Student: The target is the Phage-Barnase-EndoU-ColicinE5/D-RelE like nuclease 3 domain-containing protein from Eubacteriales.

Target sequence: MIDKYKAYKKVGVINAEAATKLGFEFYGDVYASPGVLRHIIRRHGKQLTRNIKDNLTIIIERIICSPDYIGMNRRKTEIGAIELVKKIDSYIMLVLEFDTQNRYLYVASMYPVTKSKMKNKLYSGSIKEAV

Starting minibinder: MKEEYKKIIKEIDKMLQIVFDMRDAIRNDEEAANNPHLQKLYLELRSIKNFLNEQEAYYAKRL

Predicted structure:
Amino acid sequence: MIDKYKAYKKVGVINAEAATKLGFEFYGDVYASPGVLRHIIRRHGKQLTRNIKDNLTIIIERIICSPDYIGMNRRKTEIGAIELVKKIDSYIMLVLEFDTQNRYLYVASMYPVTKSKMKNKLYSGSIKEAV
Amino acid sequence: MKEEYKKIIKEIDKMLQIVFDMRDAIRNDEEAANNPHLQKLYLELRSIKNFLNEQEAYYAKRL
Repeated sequence: MIDKYKAYKKVGVINAEAATKLGFEFYGDVYASPGVLRHIIRRHGKQLTRNIKDNLTIIIERIICSPDYIGMNRRKTEIGAIELVKKIDSYIMLVLEFDTQNRYLYVASMYPVTKSKMKNKLYSGSIKEAV
Repeated sequence: MKEEYKKIIKEIDKMLQIVFDMRDAIRNDEEAANNPHLQKLYLELRSIKNFLNEQEAYYAKRL
């Protein structure tokens, strides 16, 4: 699978224990394509600090390894997306998805979220502390 | 020949960025969850992303 794609990088693991806590039935290695990394910089870069942009892969790895908040964004016809948040320079949201066809987890996007948006997500229960 | 492959790879990356933009827009649209056409598009864009990554890899391997 990884040999099909140009330079996909393993950026972390969602283990079975973490998946159970999320209520998500899939787990395993997480990959980031060079294309999605360029997309994050191009689309969201004005909202990210230089430290985050210069260390994007390391930041992604850190968020996956030790998130401050976790949650799910479910759609009616999809298995949903994993949302991981860590307070670094600001609250940084990392979105992961599962490819049911090729059976791997991948980074879909990353961007900062405001304190107000965090409060709304916590109130609604869509996200919770990772403890 | 290699310069032509580099051009093709550039164009594939342009298409990938459009796909990512579209998926971001659908993902962040609160009404999209209740629109079956947008949900279908979201899934098909994943298939397109996979195809474009495969094509990019094919040409990159031959540089």

All structures and binding outcomes here are computed predictions, not experimental measurements.

What happens in the first step, changing the binder's asparagine 28 to aspartate?

Tutor: Predicted affinity is much lower. Asn28, on helix 1, only grazes the target's Tyr111, yet the variant cannot be placed reliably on the target. So slight a contact does not explain the loss. The starting design remains the parent, the best so far, on which each step builds.

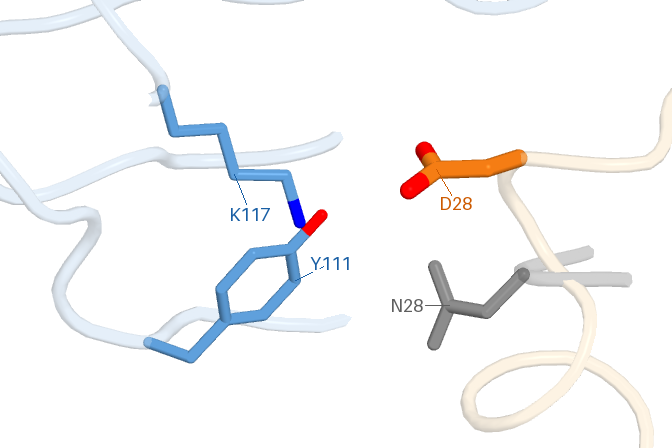
Asparagine 28 to aspartate, overlaid on the parent's pose, with the old side chain gray, the new one orange, and target Tyr111 and Lys117 blue. These views use one predicted model apiece and draw its polar contacts as dashes; the text counts only contacts that most of the models share.

Student: What about isoleucine 9 to valine with asparagine 50 to glutamate?

Tutor: Predicted binding is essentially unchanged, so the parent stays. Position 9 makes no consistent target contact either way. On helix 2, Asn50 hydrogen-bonds to the target's Asp99; Glu50 instead bonds to its Tyr5 and Tyr104 but brings a negative charge near Asp99. Gains and costs may cancel.

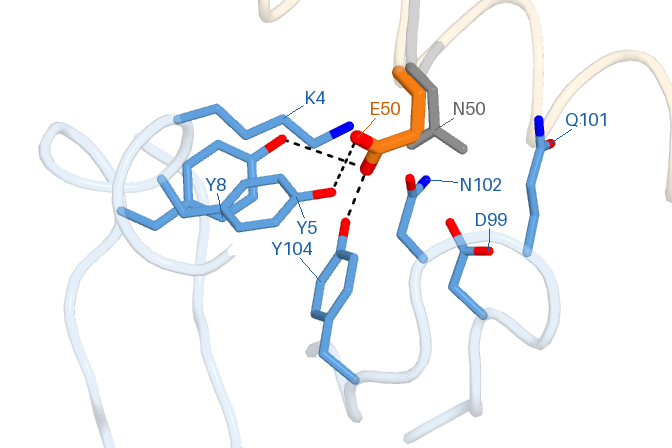
Asparagine 50 to glutamate, with target Tyr5, Asp99 and Tyr104.

Student: And asparagine 50 to glutamine?

Tutor: It ranks worse. Gln50 also trades the target's Asp99 for Tyr5 and Tyr104, while the binder's Arg23, Tyr42 and Arg46 lose contacts. Glutamine is neutral, so charge repulsion is not the explanation; a shift across the interface may be.

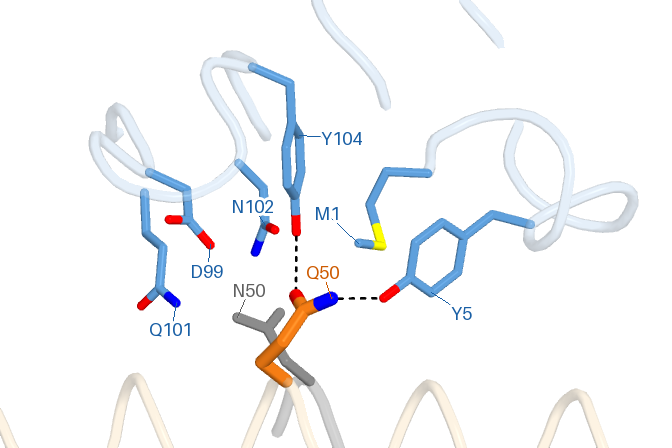
Asparagine 50 to glutamine, with target Tyr5, Asp99 and Tyr104.

Student: How does tyrosine 42 to arginine fare?

Tutor: The modelled interaction gets weaker. Tyr42, on helix 2, rests against the target's Glu78 and Glu97 and hydrogen-bonds to Glu97. Arginine looks like a match for those acids, but the variant's placement is uncertain, suggesting that the ring's fit matters more than opposite charge.

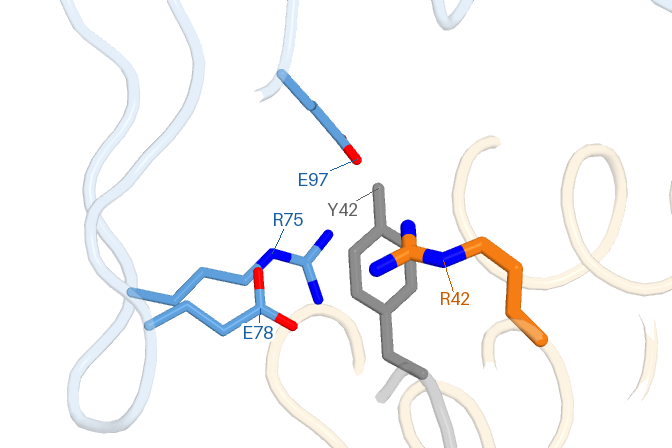
Tyrosine 42 to arginine, overlaid on the parent's pose, with target Glu78 and Glu97.

Student: What does aspartate 24 to glutamine do?

Tutor: Predicted binding is sharply reduced. Asp24, on helix 1, hydrogen-bonds to the target's His39. With the longer, neutral glutamine, no dependable binding mode emerges, so reach, charge or both may matter.

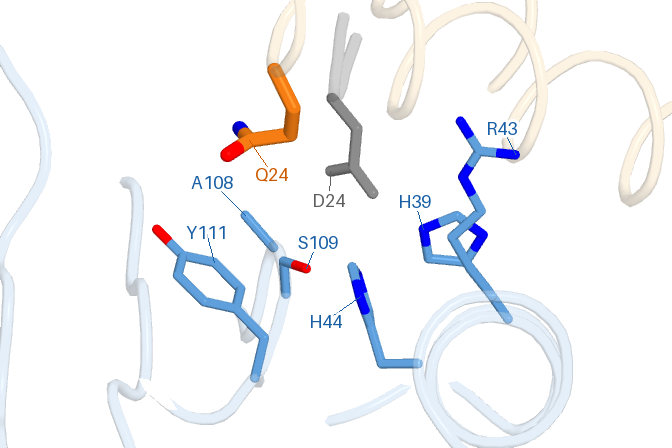
Aspartate 24 to glutamine, overlaid on the parent's pose, with target His39 and Arg43.

Student: And aspartate 24 to glycine?

Tutor: This also ranks far worse, with no trustworthy complex. Glycine has no side chain to offer the target's His39, and it may loosen the helix too.

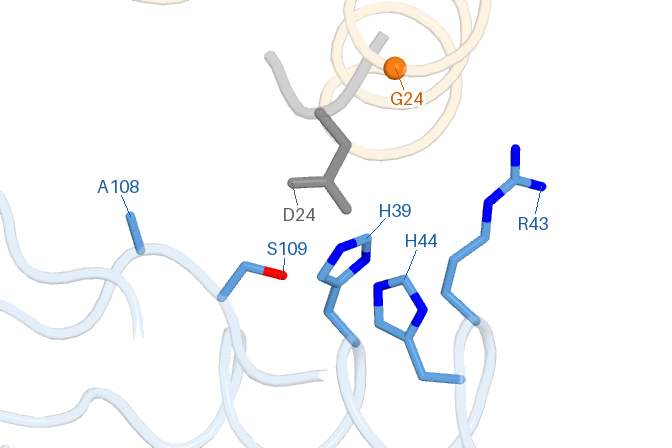
Aspartate 24 to glycine, overlaid on the parent's pose, with target His39 and His44.

Student: What about phenylalanine 20 to serine plus glutamine 39 to methionine?

Tutor: The pair is predicted to be very harmful. In the parent, Phe20 lies against the target's helix at Gly35, Val36 and His39, while the binder's Gln39 touches target Arg75. The variant has no clear placement. Losing the aromatic surface is a plausible cause, but the two substitutions cannot be separated.

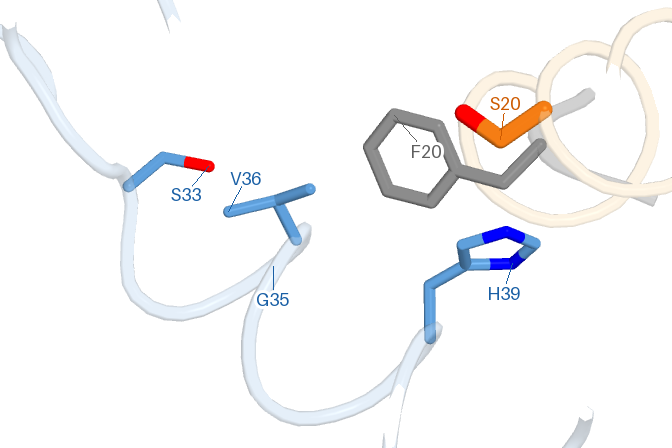
Phenylalanine 20 to serine, with target Gly35, Val36 and His39.

Student: How about arginine 27 to histidine?

Tutor: It is predicted to be harmless, but brings no gain and is not kept. Arg27, on helix 1, forms a salt bridge with the target's Glu97. His27 instead nestles against target Asn73 and Val95 and hydrogen-bonds to Glu83, which may compensate.

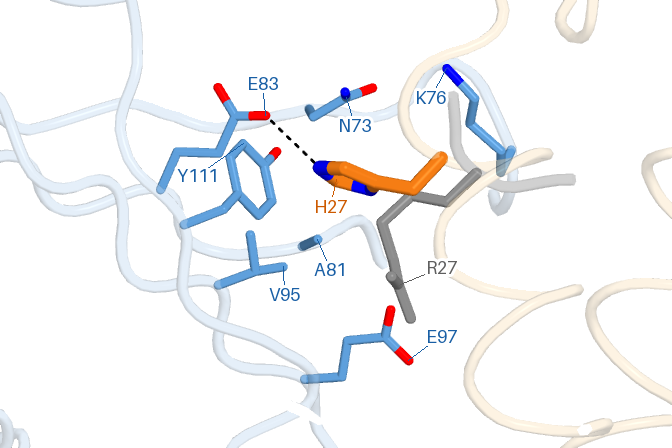
Arginine 27 to histidine, with target Asn73, Glu83, Val95 and Glu97.

Student: What comes of tyrosine 42 to histidine?

Tutor: Predicted affinity is far lower, and the binding mode is unresolved. Histidine is aromatic too, but its smaller ring probably cannot reproduce both tyrosine's packing and its hydrogen bond to the target's Glu97.

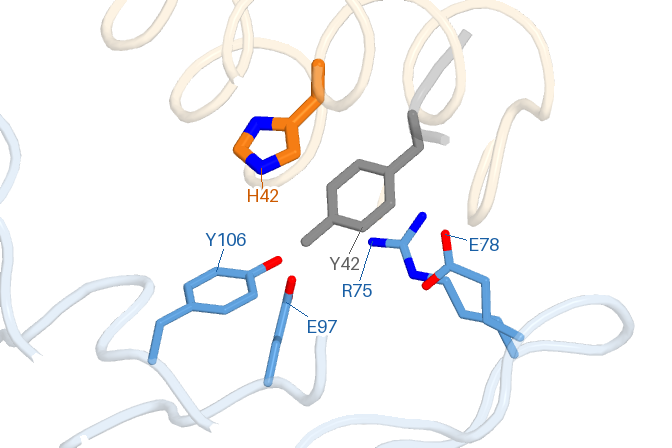
Tyrosine 42 to histidine, overlaid on the parent's pose, with target Glu78 and Glu97.

Student: And tyrosine 42 to asparagine with alanine 57 to glycine?

Tutor: That ranks far worse and yields no reliable complex. Asparagine removes the ring lying on the target's Glu78 and Glu97, which fits the other losses at this position. Ala57 only brushes target Lys4, but glycine could destabilize helix 2, so either may contribute.

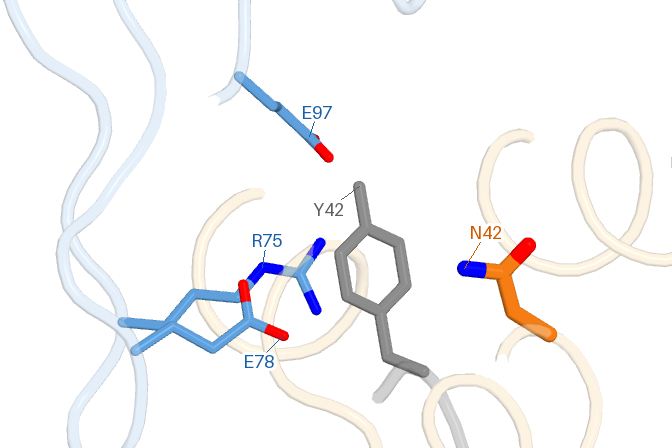
Tyrosine 42 to asparagine, overlaid on the parent's pose, with target Arg75, Glu78 and Glu97.

Student: What about isoleucine 26 to aspartate?

Tutor: The modelled interaction gets much weaker, and its geometry becomes uncertain. Ile26 hydrogen-bonds to the target's Arg75 through its backbone, which aspartate also has. Perhaps the hydrophobic side chain supports the binder's own fold.

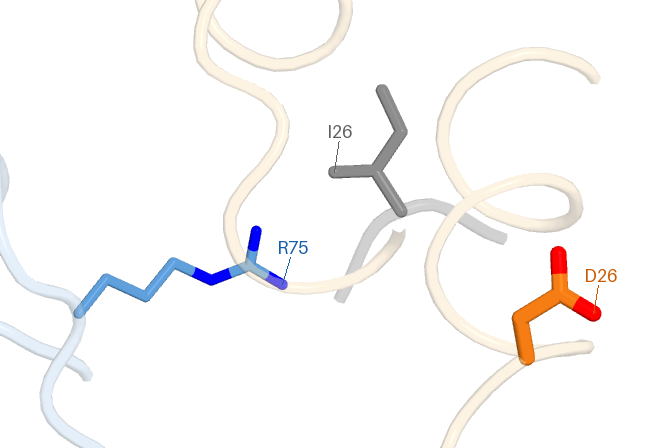
Isoleucine 26 to aspartate, overlaid on the parent's pose, with target Arg75.

Student: How does aspartate 24 to methionine compare?

Tutor: Predicted binding is reduced, though less than with glutamine or glycine. Methionine cannot replace the hydrogen bond to the target's His39, and placement is again doubtful. All three replacements suggest a preference for a short acid.

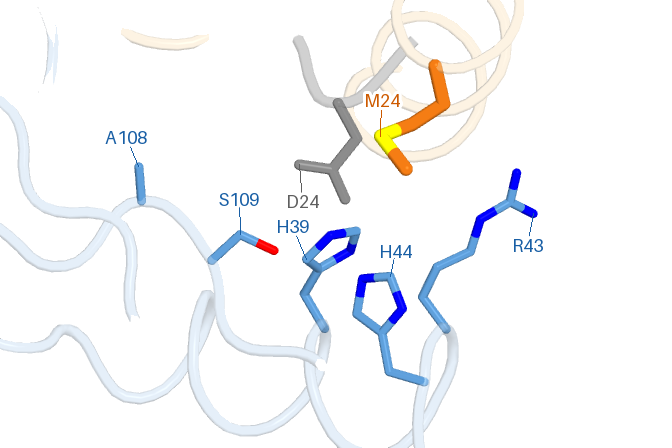
Aspartate 24 to methionine, overlaid on the parent's pose, with target His39 and Arg43.

Student: And glutamine 17 to glutamate?

Tutor: Predicted affinity is higher, and this becomes the parent. Gln17, on helix 1, hydrogen-bonds to the target's backbone at Gly35 and His39. Glu17 still engages His39 and adds salt bridges to target Arg42 and Arg43. The binder's Asp13 also picks up Arg42, while its Asp21 switches to Arg43. An acid of nearly the same shape seems to suit this positively charged helix.

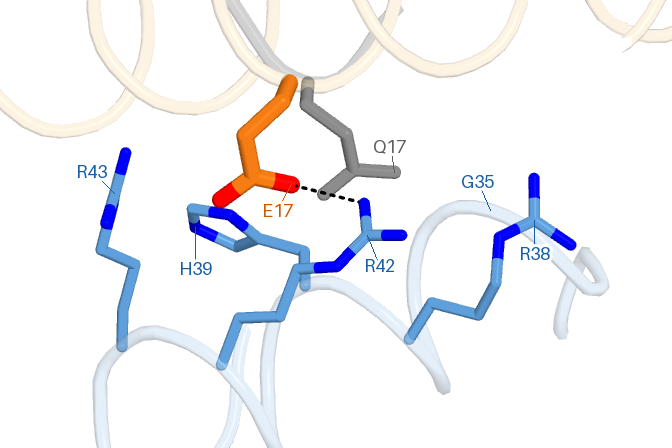
Glutamine 17 to glutamate, with target His39, Arg42 and Arg43.

Student: What does alanine 32 to serine do?

Tutor: It ranks far worse than the new parent, with no convincing placement. Ala32 sits in the loop between the binder's helices and has no lasting target contact, so the contacts leave this unexplained.

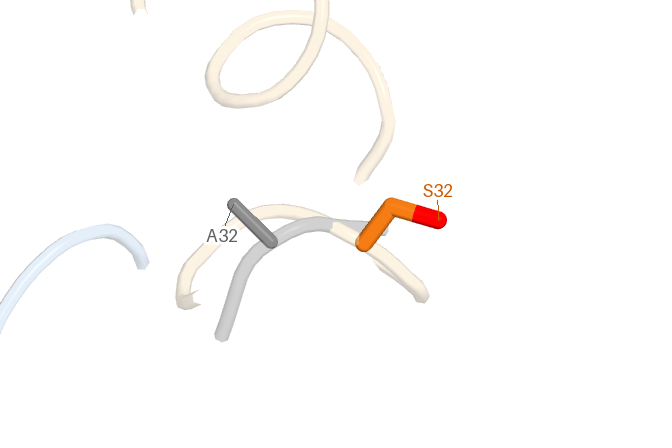
Alanine 32 to serine, overlaid on the parent's pose, with no target residue close enough to draw.

Student: How about isoleucine 26 to valine with asparagine 53 to methionine?

Tutor: Predicted binding is greatly reduced, and the complex is poorly defined. Ile26 has no stable target contact in this parent, while Asn53 touches and hydrogen-bonds to the target's Tyr8. Methionine might crowd that ring, or valine might disturb the binder's fold; neither is tested alone.

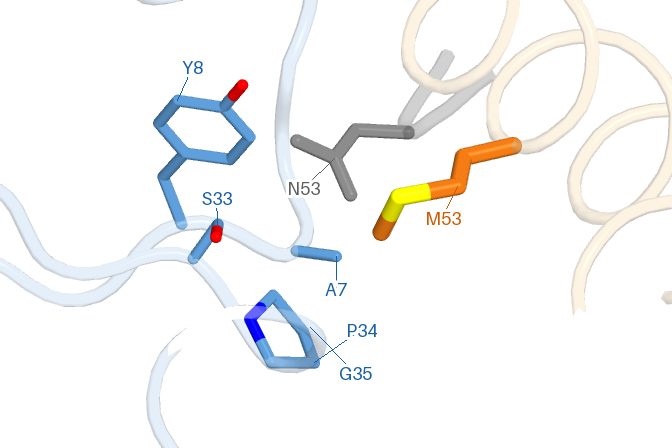
Asparagine 53 to methionine, overlaid on the parent's pose, with target Ala7, Tyr8 and Pro34.

Student: And arginine 46 to glutamine with asparagine 53 to threonine?

Tutor: The modelled interaction gets stronger, and both carry forward. Arg46, on helix 2, forms a salt bridge with the target's Asp99 and a hydrogen bond to Thr100. Gln46 instead hydrogen-bonds to target Asp99, Tyr104 and Tyr106. Thr53 still leans on target Tyr8 but loses the hydrogen bond, and the binder's Asn50 gains one to that tyrosine. A shorter amide may fit the target's strands better, though the credit belongs to the pair.

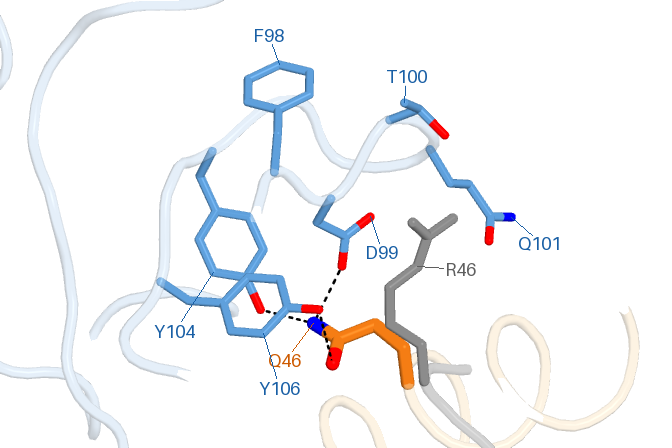
Arginine 46 to glutamine, with target Asp99, Tyr104 and Tyr106.

Student: What about glutamate 44 to valine?

Tutor: It is predicted to be helpful and joins the parent. Neither residue makes a persistent target contact. Farther along helix 2, Ala57 now meets the target's Ala7 and Glu54 leaves its Lys4. The effect may be indirect; the contacts do not establish a cause.

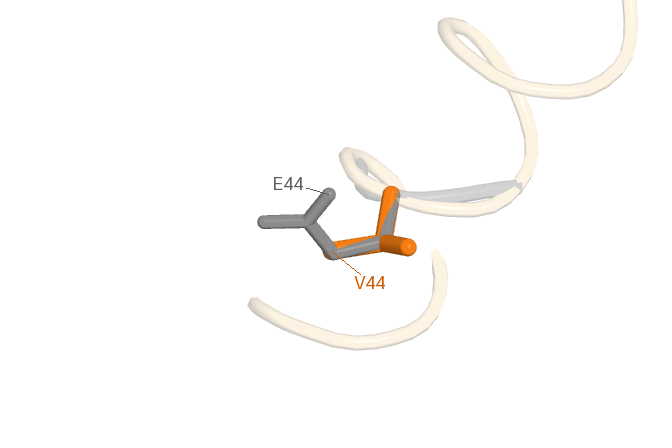
Glutamate 44 to valine, with no target residue close enough to draw.

Student: What happens with phenylalanine 20 to histidine plus aspartate 24 to glutamine?

Tutor: Predicted affinity is much lower, with no settled binding mode. Both parent residues contact the target's His39. Gln24 alone is already very damaging in the starting design, so this says little about His20 itself.

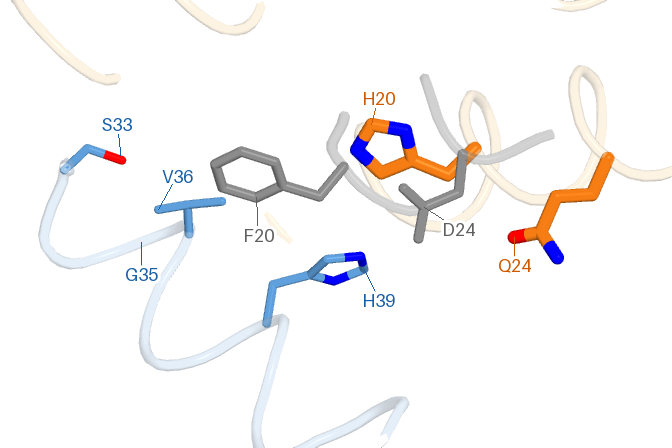
Phenylalanine 20 to histidine and aspartate 24 to glutamine, overlaid on the parent's pose, with target Gly35, Val36 and His39.

Student: And arginine 23 to glutamate?

Tutor: It ranks far worse. Arg23, on helix 1, forms a salt bridge with the target's Glu97 and hydrogen-bonds to its Tyr106. Glu23 holds neither, and the binder's Gln46 loses its links to target Asp99 and Tyr104. Repulsion from Glu97 probably unsettles the neighboring network.

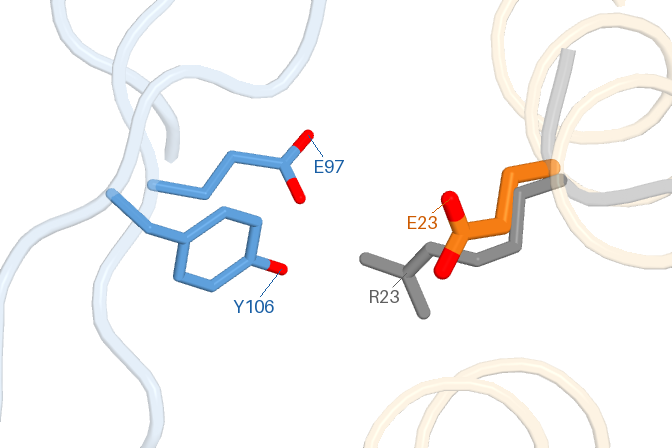
Arginine 23 to glutamate, with target Glu97 and Tyr106.

Student: Which design is best overall?

Tutor: The one combining glutamine 17 to glutamate, glutamate 44 to valine, arginine 46 to glutamine and asparagine 53 to threonine. It ranks far better than the start, and its interface is predicted with confidence.

Final sequence: MKEEYKKIIKEIDKMLEIVFDMRDAIRNDEEAANNPHLQKLYLVLQSIKNFLTEQEAYYAKRL

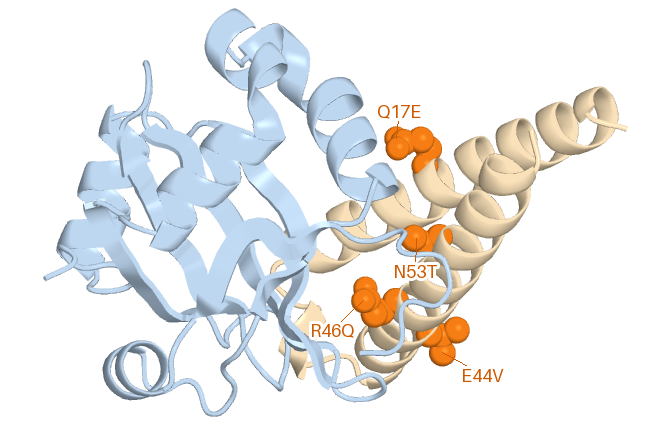
The final complex, with the target pale blue, the binder pale orange, and side chains that differ from the start as orange spheres.

Student: So what does this target want from a binder?

Tutor: On helix 1, the predictions favor acids at 13, 17 and 21, facing the target's Arg38, Arg42 and Arg43. They favor phenylalanine at 20 and a short acid at 24 around target His39, and arginine at 23 opposite target Glu97. Position 27 accepts arginine or histidine.

On helix 2, they favor tyrosine at 42, also against Glu97, and neutral amides, Gln46 and Asn50, beside the target's Asp99 and Tyr104. Gln46 is supported only together with Thr53, which rests on target Tyr8. Valine is preferred to glutamate at 44 despite making no steady contact.

The predictions argue against replacing the binder's Asp24 or Tyr42, reversing the charge at 23, putting aspartate at 26 or 28, or putting serine at 32. Replacing Phe20 also looks risky, though that evidence comes only from paired substitutions.